# Fitting a three-helix minibinder to a transcriptional regulator

The surface this binder covers is largely helical and rich in nonpolar side chains, with charged residues scattered among them. It draws on the N-terminal region and a long C-terminal stretch of the target, a transcriptional regulator from the Bacteroidota/Chlorobiota group.

Target sequence: MITRRDVFQAIADPTRREIIHLLSRRSHNLSGVVDQFRVSRPAIAKHLRILAECGLVEVREEGREKFFHARLEGLREVADWTEQYKAFWTRKLDALGEYLEQSASRSKKSKTVRSKTKKKKT

Starting binder, 66 residues: QMSEELRESIKSLLMRYLRRKYGFDDDYYDVMSEAIDDFLDELDETLSEEELYSLNFFVWEQVKRQ

Computed backbone of the complex, before any changes:
């Protein structure tokens, strides 16, 4: 059945996002992934299992080792679904950014009046 | 309603996004944190968890593309 929620939950974890990034550049065996993180080997193995179960990672046996490959088609499917929200989120994030720019400008003007009144000459 | 894990993820990603796009630095952390909390509180009142997951994915895509 649909796994969109499973993919969303899988990528809500920052370590799993970094694992996907790592594997998108090239495949690694378990030790190769573990070496990149300050997380225990069992924890990395669990992350990889979660990613494999939701279809974001493919496990291939190459000789006596298992190699992990990014399978980004699951992300593409979620991205296609979220495309309908792209304009909405863009507007919301732009409004947030503009609000913060105005707040920073007001704070800067207030500090300038108090601490840097001598500096205005040009 | 937004889980604690999802909220932390979106907030972390929004911090990275805002710093990169608008040049805000660590001096504005408290201002950004408060604005993001208000933003997420409003969205949590009006949107489903799945729609909030879509925000998480959208911001991650923006940060990832750099």
């Amino acid at each position: 059945m649909i796994t969109r929620r499973d993919v969303f939950q899988a990528i809500a974890d920052p370590t799993r996002r970094e694992i996907i990034h790592l594997l998108s550049r090239r495949s690694h065996n378990l030790s190769g992934v573990v070496d990149q993180f300050r997380v225990s080997r069992p924890a990395i193995a669990k992350h990889l299992r979660i990613l494999a179960e939701c279809g974001l990672v493919e496990v291939r046996e190459e000789g006596r080792e298992k190699f992990f490959h990014a399978r980004l088609e699951g992300l593409r499917e979620v991205a296609d679904w979220t495309e309908q929200y792209k304009a909405f989120w863009t507007r919301k994030l732009d409004a947030l950014g503009e609000y913060l720019e105005q707040s920073a400008s007001r704070s800067k003007k207030s500090k300038t009046v108090r601490s840097k009144t001598k500096k205005k000459k040009t | 309603q937004m889980s604690e894990e999802l909220r932390e993820s979106i907030k972390s990603l929004l911090m990275r996004y805002l710093r990169r796009k608008y040049g805000f630095d660590d001096d504005y952390y408290d201002v950004m944190s408060e604005a993001i909390d208000d933003f997420l509180d409003e969205l949590d009142e009006t949107l489903s968890e799945e729609e909030l997951y879509s925000l998480n994915f959208f911001v991650w895509e923006q940060v990832k593309r750099q």

All structures and binding effects here come from computation, not from experiment. Each mutant is built on the working design, the best so far, and compared with it. Swapped residues always belong to the binder, and the partners they touch belong to the target.

## Charged and nonpolar contacts across the helices

What happens with E5→P, L14→H and K21→I? In helix 1, E5 lies near the like-charged target D13, L14 grazes L93, and K21 forms a salt bridge with D94.

Prediction: The mutant scores far below the working design and has no reliable placement on the target. Proline may disturb the helix, histidine adds polarity beside a leucine, and isoleucine cannot form the bridge; any could contribute.

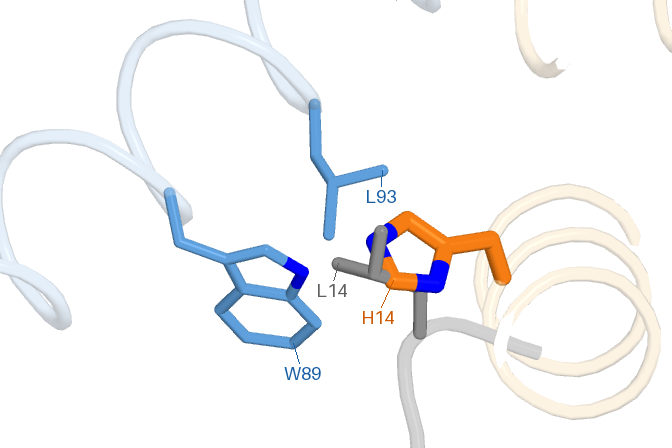
L14→H near target W89 and L93, with the old side chain gray, the new one orange and target residues blue. Each close-up shows one of several predicted models, with close polar atoms joined by dashes; only those that persist from model to model count as bonds in the text.

How do I36→W, E50→Y and E51→V fare? I36 in helix 2 brushes target L96. In helix 3, E50 pairs with R4 and rests against F8 and W81, while E51 meets Y85.

Prediction: Binding is predicted to be severely impaired, with no dependable bound structure. Removing two charges and adding bulky rings may spoil the fit, but their effects cannot be separated.

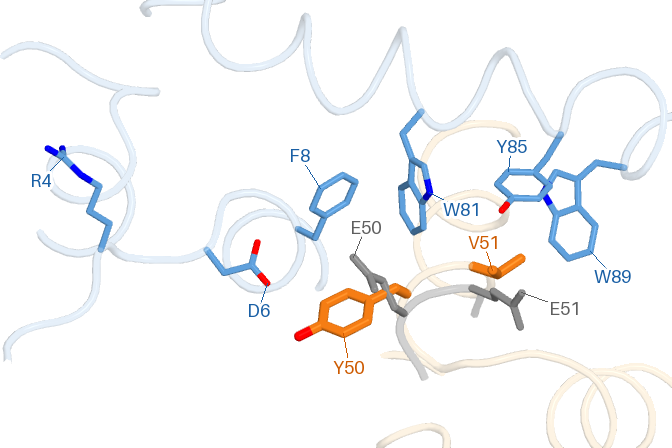
E50→Y and E51→V among target R4, F8, W81 and Y85.

What do Y53→F and L55→E do to helix 3? Y53 contacts target F8 and Q9, and L55 leans on W89.

Prediction: The pair is predicted to be very harmful, leaving the binder's position uncertain. Putting a charge where leucine covered a tryptophan is a plausible cause, though the lost tyrosine hydroxyl may also count.

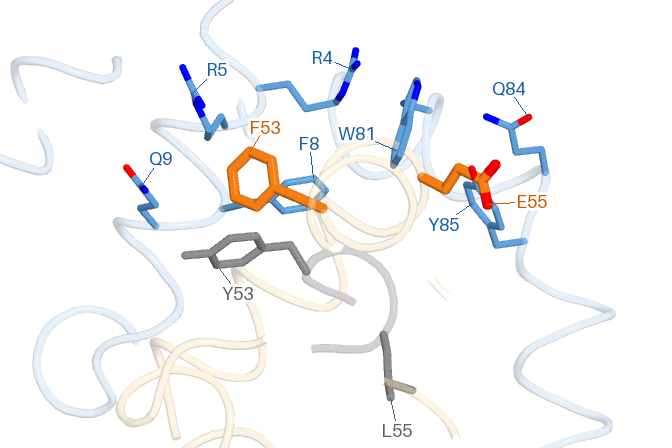
Y53→F and L55→E, overlaid on the earlier design's pose, with target F8, Q9, W81 and Y85.

## Around target D94 and E101

What follows from Y22→R and L47→N? Y22, at the end of helix 1, lies against target G97 and E101. L47, in the loop before helix 3, touches W89.

Prediction: Predicted affinity is higher, and this becomes the working design. R22 bridges to both D94 and E101, while binder K21 loses its own bridge to D94. N47 only skims F88 and W89, and binder L43 and V59 gain contacts with K92 and L93. Charge pairing or a better-seated loop could explain the gain.

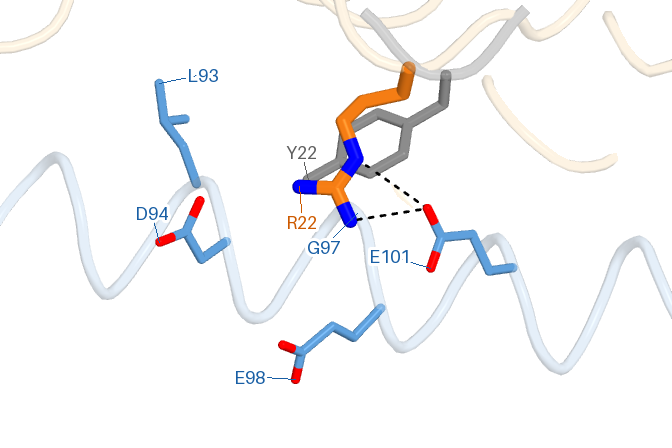
Y22→R beside target D94, G97 and E101.

What if R22→Y is combined with T46→E? R22 holds those two salt bridges, and T46 in helix 2 has no lasting partner.

Prediction: The swaps are predicted to be harmless but no improvement, so the working design stays. Y22 returns to G97 and E101, binder K21 regains D94, and E46 pairs with K92. These bridges may offset the lost ones, or arginine may never have been the source of the earlier gain.

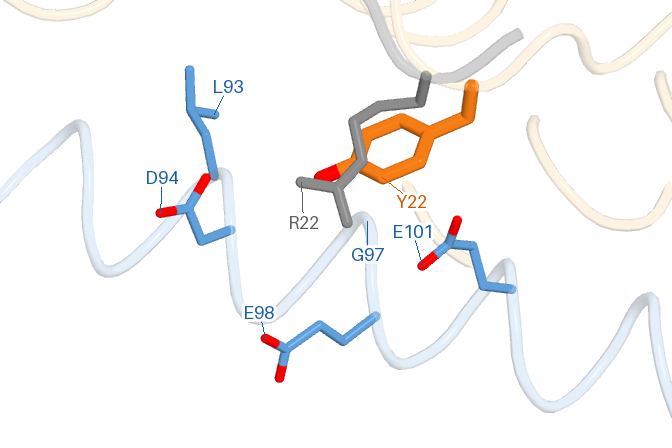
R22→Y beside target D94, G97 and E101.

## The face around target W89 and L93

How does the binder respond to L14→I, F57→N and F58→L? L14 lightly touches target L93 and L96. In helix 3, F57 nestles among F8, I11, V78, A79 and T82, and F58 spans K86, W89, T90 and L93.

Prediction: Predicted affinity is much lower. I14 contacts L93, and N57 hydrogen-bonds to T82, but N57 no longer reaches V78 or A79, and L58 loses T90 and L93. Smaller side chains probably leave nonpolar space unfilled.

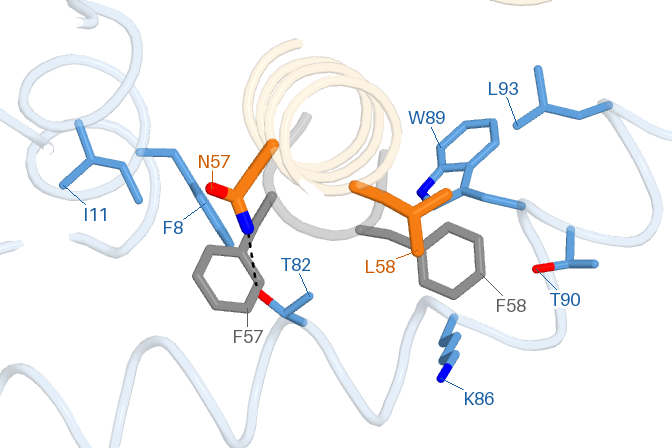
F57→N and F58→L with target F8, I11, T82, K86, W89 and L93.

What comes of A35→I and L55→F? A35 in helix 2 faces target Y99 and L100, and L55 sits against W89.

Prediction: The mutant scores level with the working design and is not adopted. Both larger side chains keep the same partners, so the added bulk seems to find little new surface.

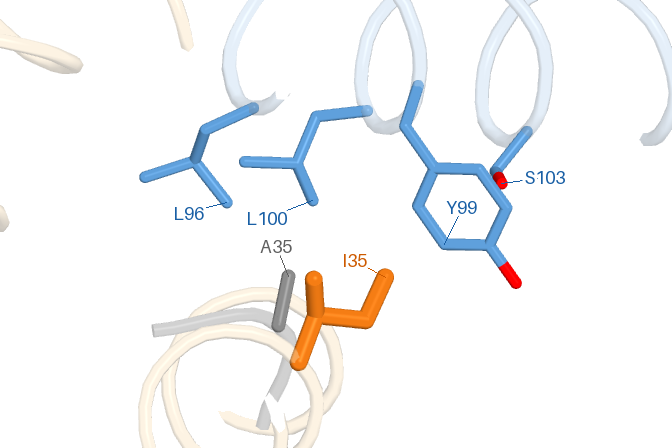
A35→I facing target L96, Y99 and L100.

And L55→F together with E34→K? L55 again starts against target W89, while E34 in helix 2 makes no persistent contact.

Prediction: This pair is predicted to impair binding. F55 reaches both W89 and L93, but binder F39 loses L93, S9 loses A12 and E51 loses Y85. K34 has no partner either. Since F55 was tolerated alongside I35, the charge reversal may matter, but the contacts do not settle it.

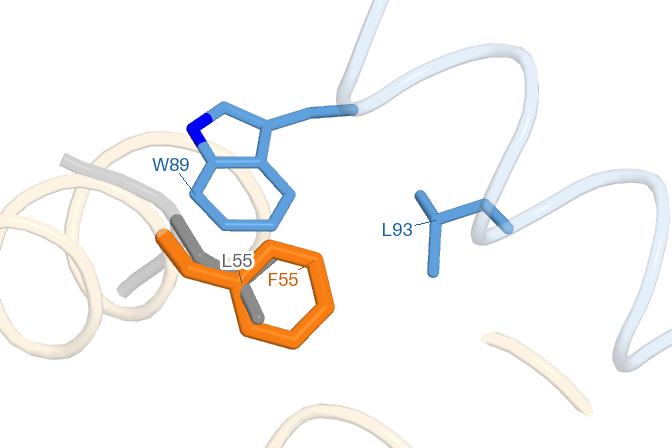
L55→F beside target W89 and L93.

## Target R17, W81 and Y85

What is the effect of L13→Q and S54→L? L13 in helix 1 lies along target R17. S54 in helix 3 sits against W81 and Y85 and hydrogen-bonds to W89.

Prediction: The mutant falls far below the working design, and no convincing complex emerges. Leucine cannot make serine's hydrogen bond and may crowd the rings, although Q13 could share responsibility.

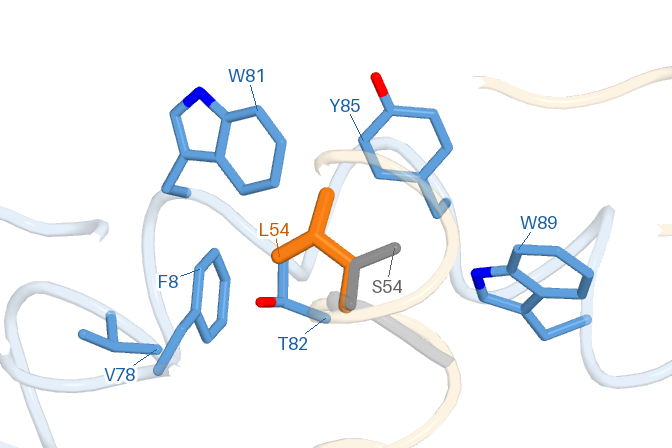
S54→L, overlaid on the earlier design's pose, among target W81, Y85 and W89.

What about L13→Q with E50→L and E51→P? L13 contacts target R17, E50 bridges to R4 and touches W81, and E51 touches Y85.

Prediction: A large drop in affinity is predicted. Q13 makes no lasting contact, and binder S9 loses its hydrogen bond to R17. L50 gives up R4 and meets Y85, F88 and W89, while P51 touches W81 and Y85. The new nonpolar contacts apparently do not repay what is lost.

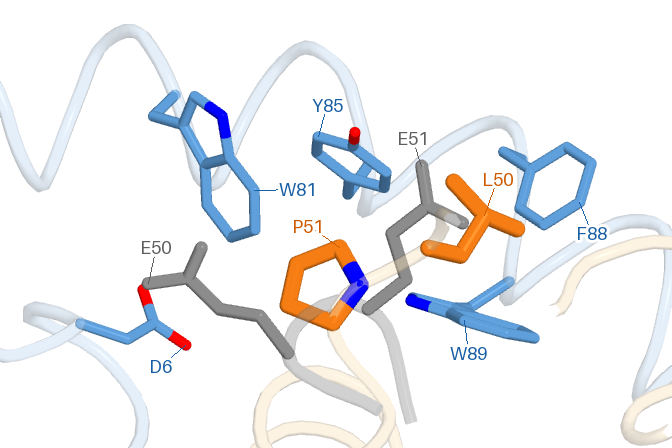
E50→L and E51→P, with the old binder overlaid on the new pose, near target W81, Y85, F88 and W89.

## From target L100 back to the N-terminal region

How do L18→A, V31→E and L55→F work together? L18 in helix 1 rests on target L100, V31 in helix 2 grazes L100 and S103, and L55 meets W89.

Prediction: They are predicted to be very harmful. A18 hardly reaches L100, and binder A35 loses it too. E31 hydrogen-bonds to S107, and F55 touches W89 and L93. F55 appeared in mutants that fared much better, so stripping nonpolar cover from L100 is the likelier cause.

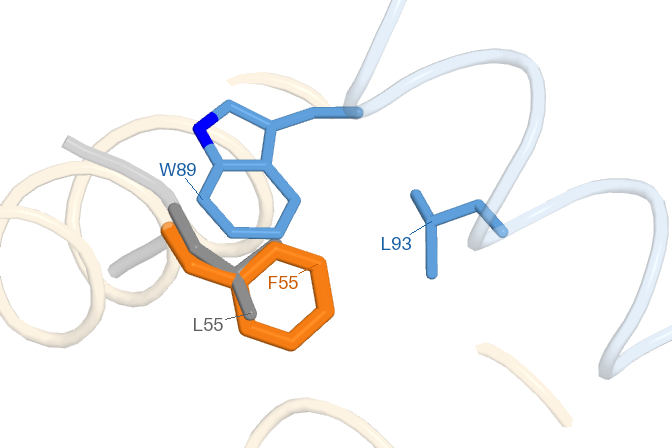
L55→F with target W89 and L93.

Where do L13→M and E50→A lead? L13 lies against target R17, and E50 engages R4 and W81.

Prediction: Predicted affinity falls steeply. M13 and A50 only brush R17 and W81, and the R4 bridge is gone. Every mutant altering L13 or E50 has fared badly, suggesting that both suit this design, though neither is changed alone.

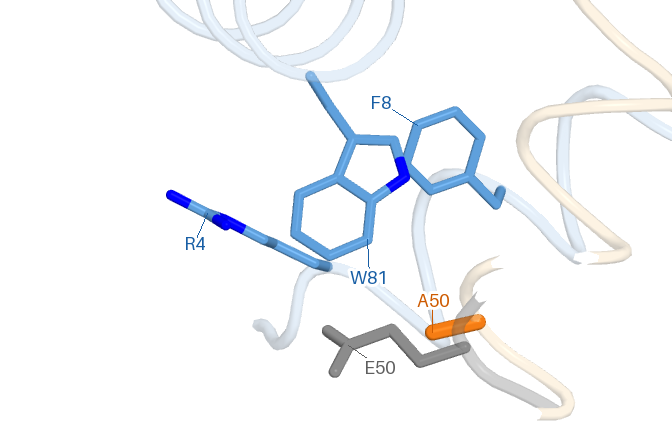
E50→A near target R4, F8 and W81.

What do Y28→F and N56→L bring? Y28 in helix 2 touches target A104, and N56 in helix 3 sits loosely by I11, A12 and R17.

Prediction: The pair is predicted to improve binding and joins the working design. F28 now contacts L100 and S103 as well as A104, and L56 settles against I11 and A12. Both swaps remove polar groups beside nonpolar surface, which probably outweighs the loss of binder S9's hydrogen bond to R17.

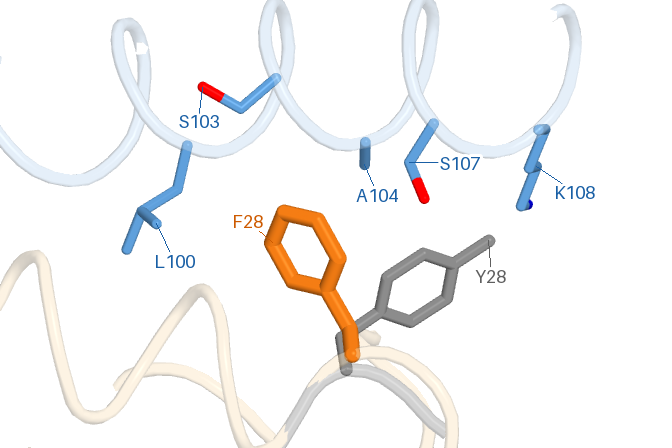
Y28→F beside target L100, S103 and A104.

How do L18→Y and L55→I compare? L18 now contacts target L96 and L100, and L55 still covers W89.

Prediction: The mutant scores below the working design. Y18 adds G97 and a hydrogen bond to the L93 backbone, and I55 keeps W89, but binder A35 loses L100 and L56 loses I11. The larger ring or the branched isoleucine may nudge the helices out of position.

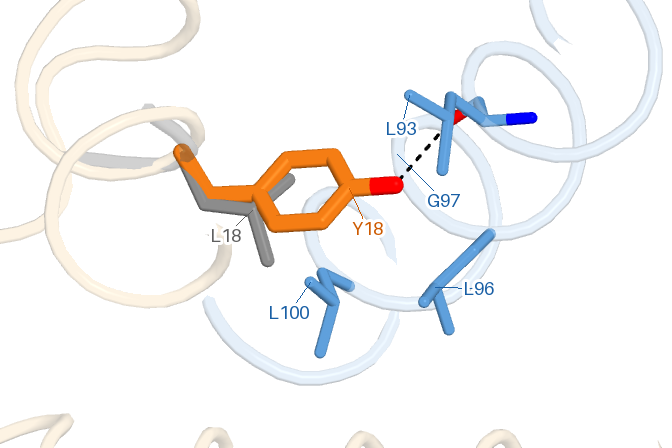
L18→Y among target L93, L96, G97 and L100.

## The ends of helices 1 and 3, and their neighbours

What results from S12→G, R22→Y and K64→L? S12 in helix 1 and K64 near the end of helix 3 lack regular partners. R22 bridges to target D94 and E101, hydrogen-bonds to the D94 backbone and touches G97.

Prediction: The set is predicted to be helpful, and all three swaps are carried forward. L64 rests against H21, Y22 lies on G97 and E101, and G12 has no partner. Binder S9 regains its bond to R17, which L56 now touches in place of L13. Restoring Y22 earlier, with E46, made little difference, so L64's new contact is a plausible but unproven source of the gain.

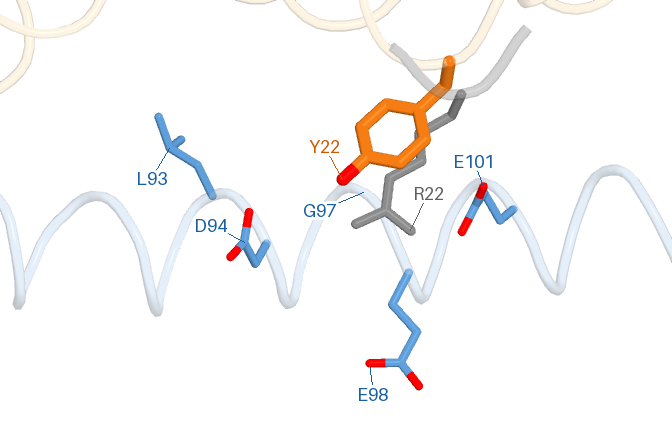
R22→Y near target D94, G97 and E101.

What happens with S54→N and L64→R? S54 touches target W81 and Y85 and hydrogen-bonds to W89, while L64 contacts H21.

Prediction: Predicted affinity is lower. N54 keeps serine's partners, adds T82 and bonds to the W81 backbone, but R64 leaves H21 and merely skims L75. Losing the leucine contact may be the cost, or asparagine may fit too tightly.

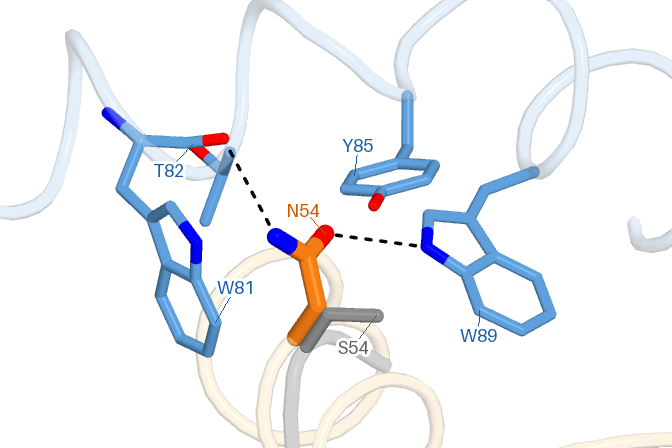
S54→N among target W81, T82, Y85 and W89.

How do F24→R, L43→M and F58→M fare? F24, in the loop after helix 1, covers target L100, E101 and A104. L43 in helix 2 meets W89 and K92, and F58 meets K86, W89 and L93.

Prediction: The swaps are predicted to be roughly neutral and are not kept. Both methionines retain their predecessors' partners, suggesting that a flexible nonpolar chain can serve here. R24 loses its hold on the target, and the contacts do not explain why no net penalty follows.

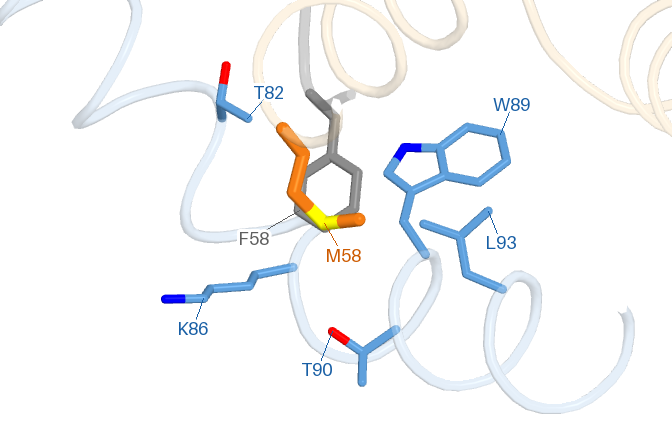
F58→M beside target K86, W89 and L93.

## What this target wants from a binder

The best design carries S12→G, Y28→F, L47→N, N56→L and K64→L, with position 22 back at tyrosine. Its modelled interface is confident, and it scores far above the start.

Final binder: QMSEELRESIKGLLMRYLRRKYGFDDDFYDVMSEAIDDFLDELDETNSEEELYSLLFFVWEQVLRQ

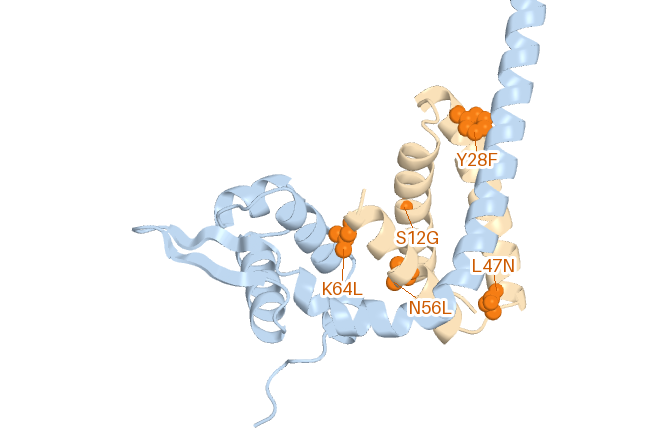
The final complex, target pale blue and binder pale orange, with side chains that differ from the start as orange spheres.

Because swaps come in groups, lessons about single positions are inferences. The predictions favor broad nonpolar coverage. Binder F57 and W60 fill the region around target F8, I11, I20, L75 and V78. Binder F39, L43, L55 and F58 cover the face bearing W89 and L93, with methionine apparently acceptable at 43 and 58. Binder L18, F28, M32 and A35 cover the stretch from L96 to A104. Leucine is favored at 56, near target R17, and at 64, against H21.

Among polar contacts, the predictions favor keeping the small S54 bonded to target W89, glutamate at 50 beside W81, and K21 paired with D94. Position 22 accepts tyrosine or arginine.

They argue against shrinking both F57 and F58, putting a charge at 55 or 64, enlarging S54, or replacing L13 or L18. Extra hydrogen bonds do not appear to compensate for lost nonpolar packing.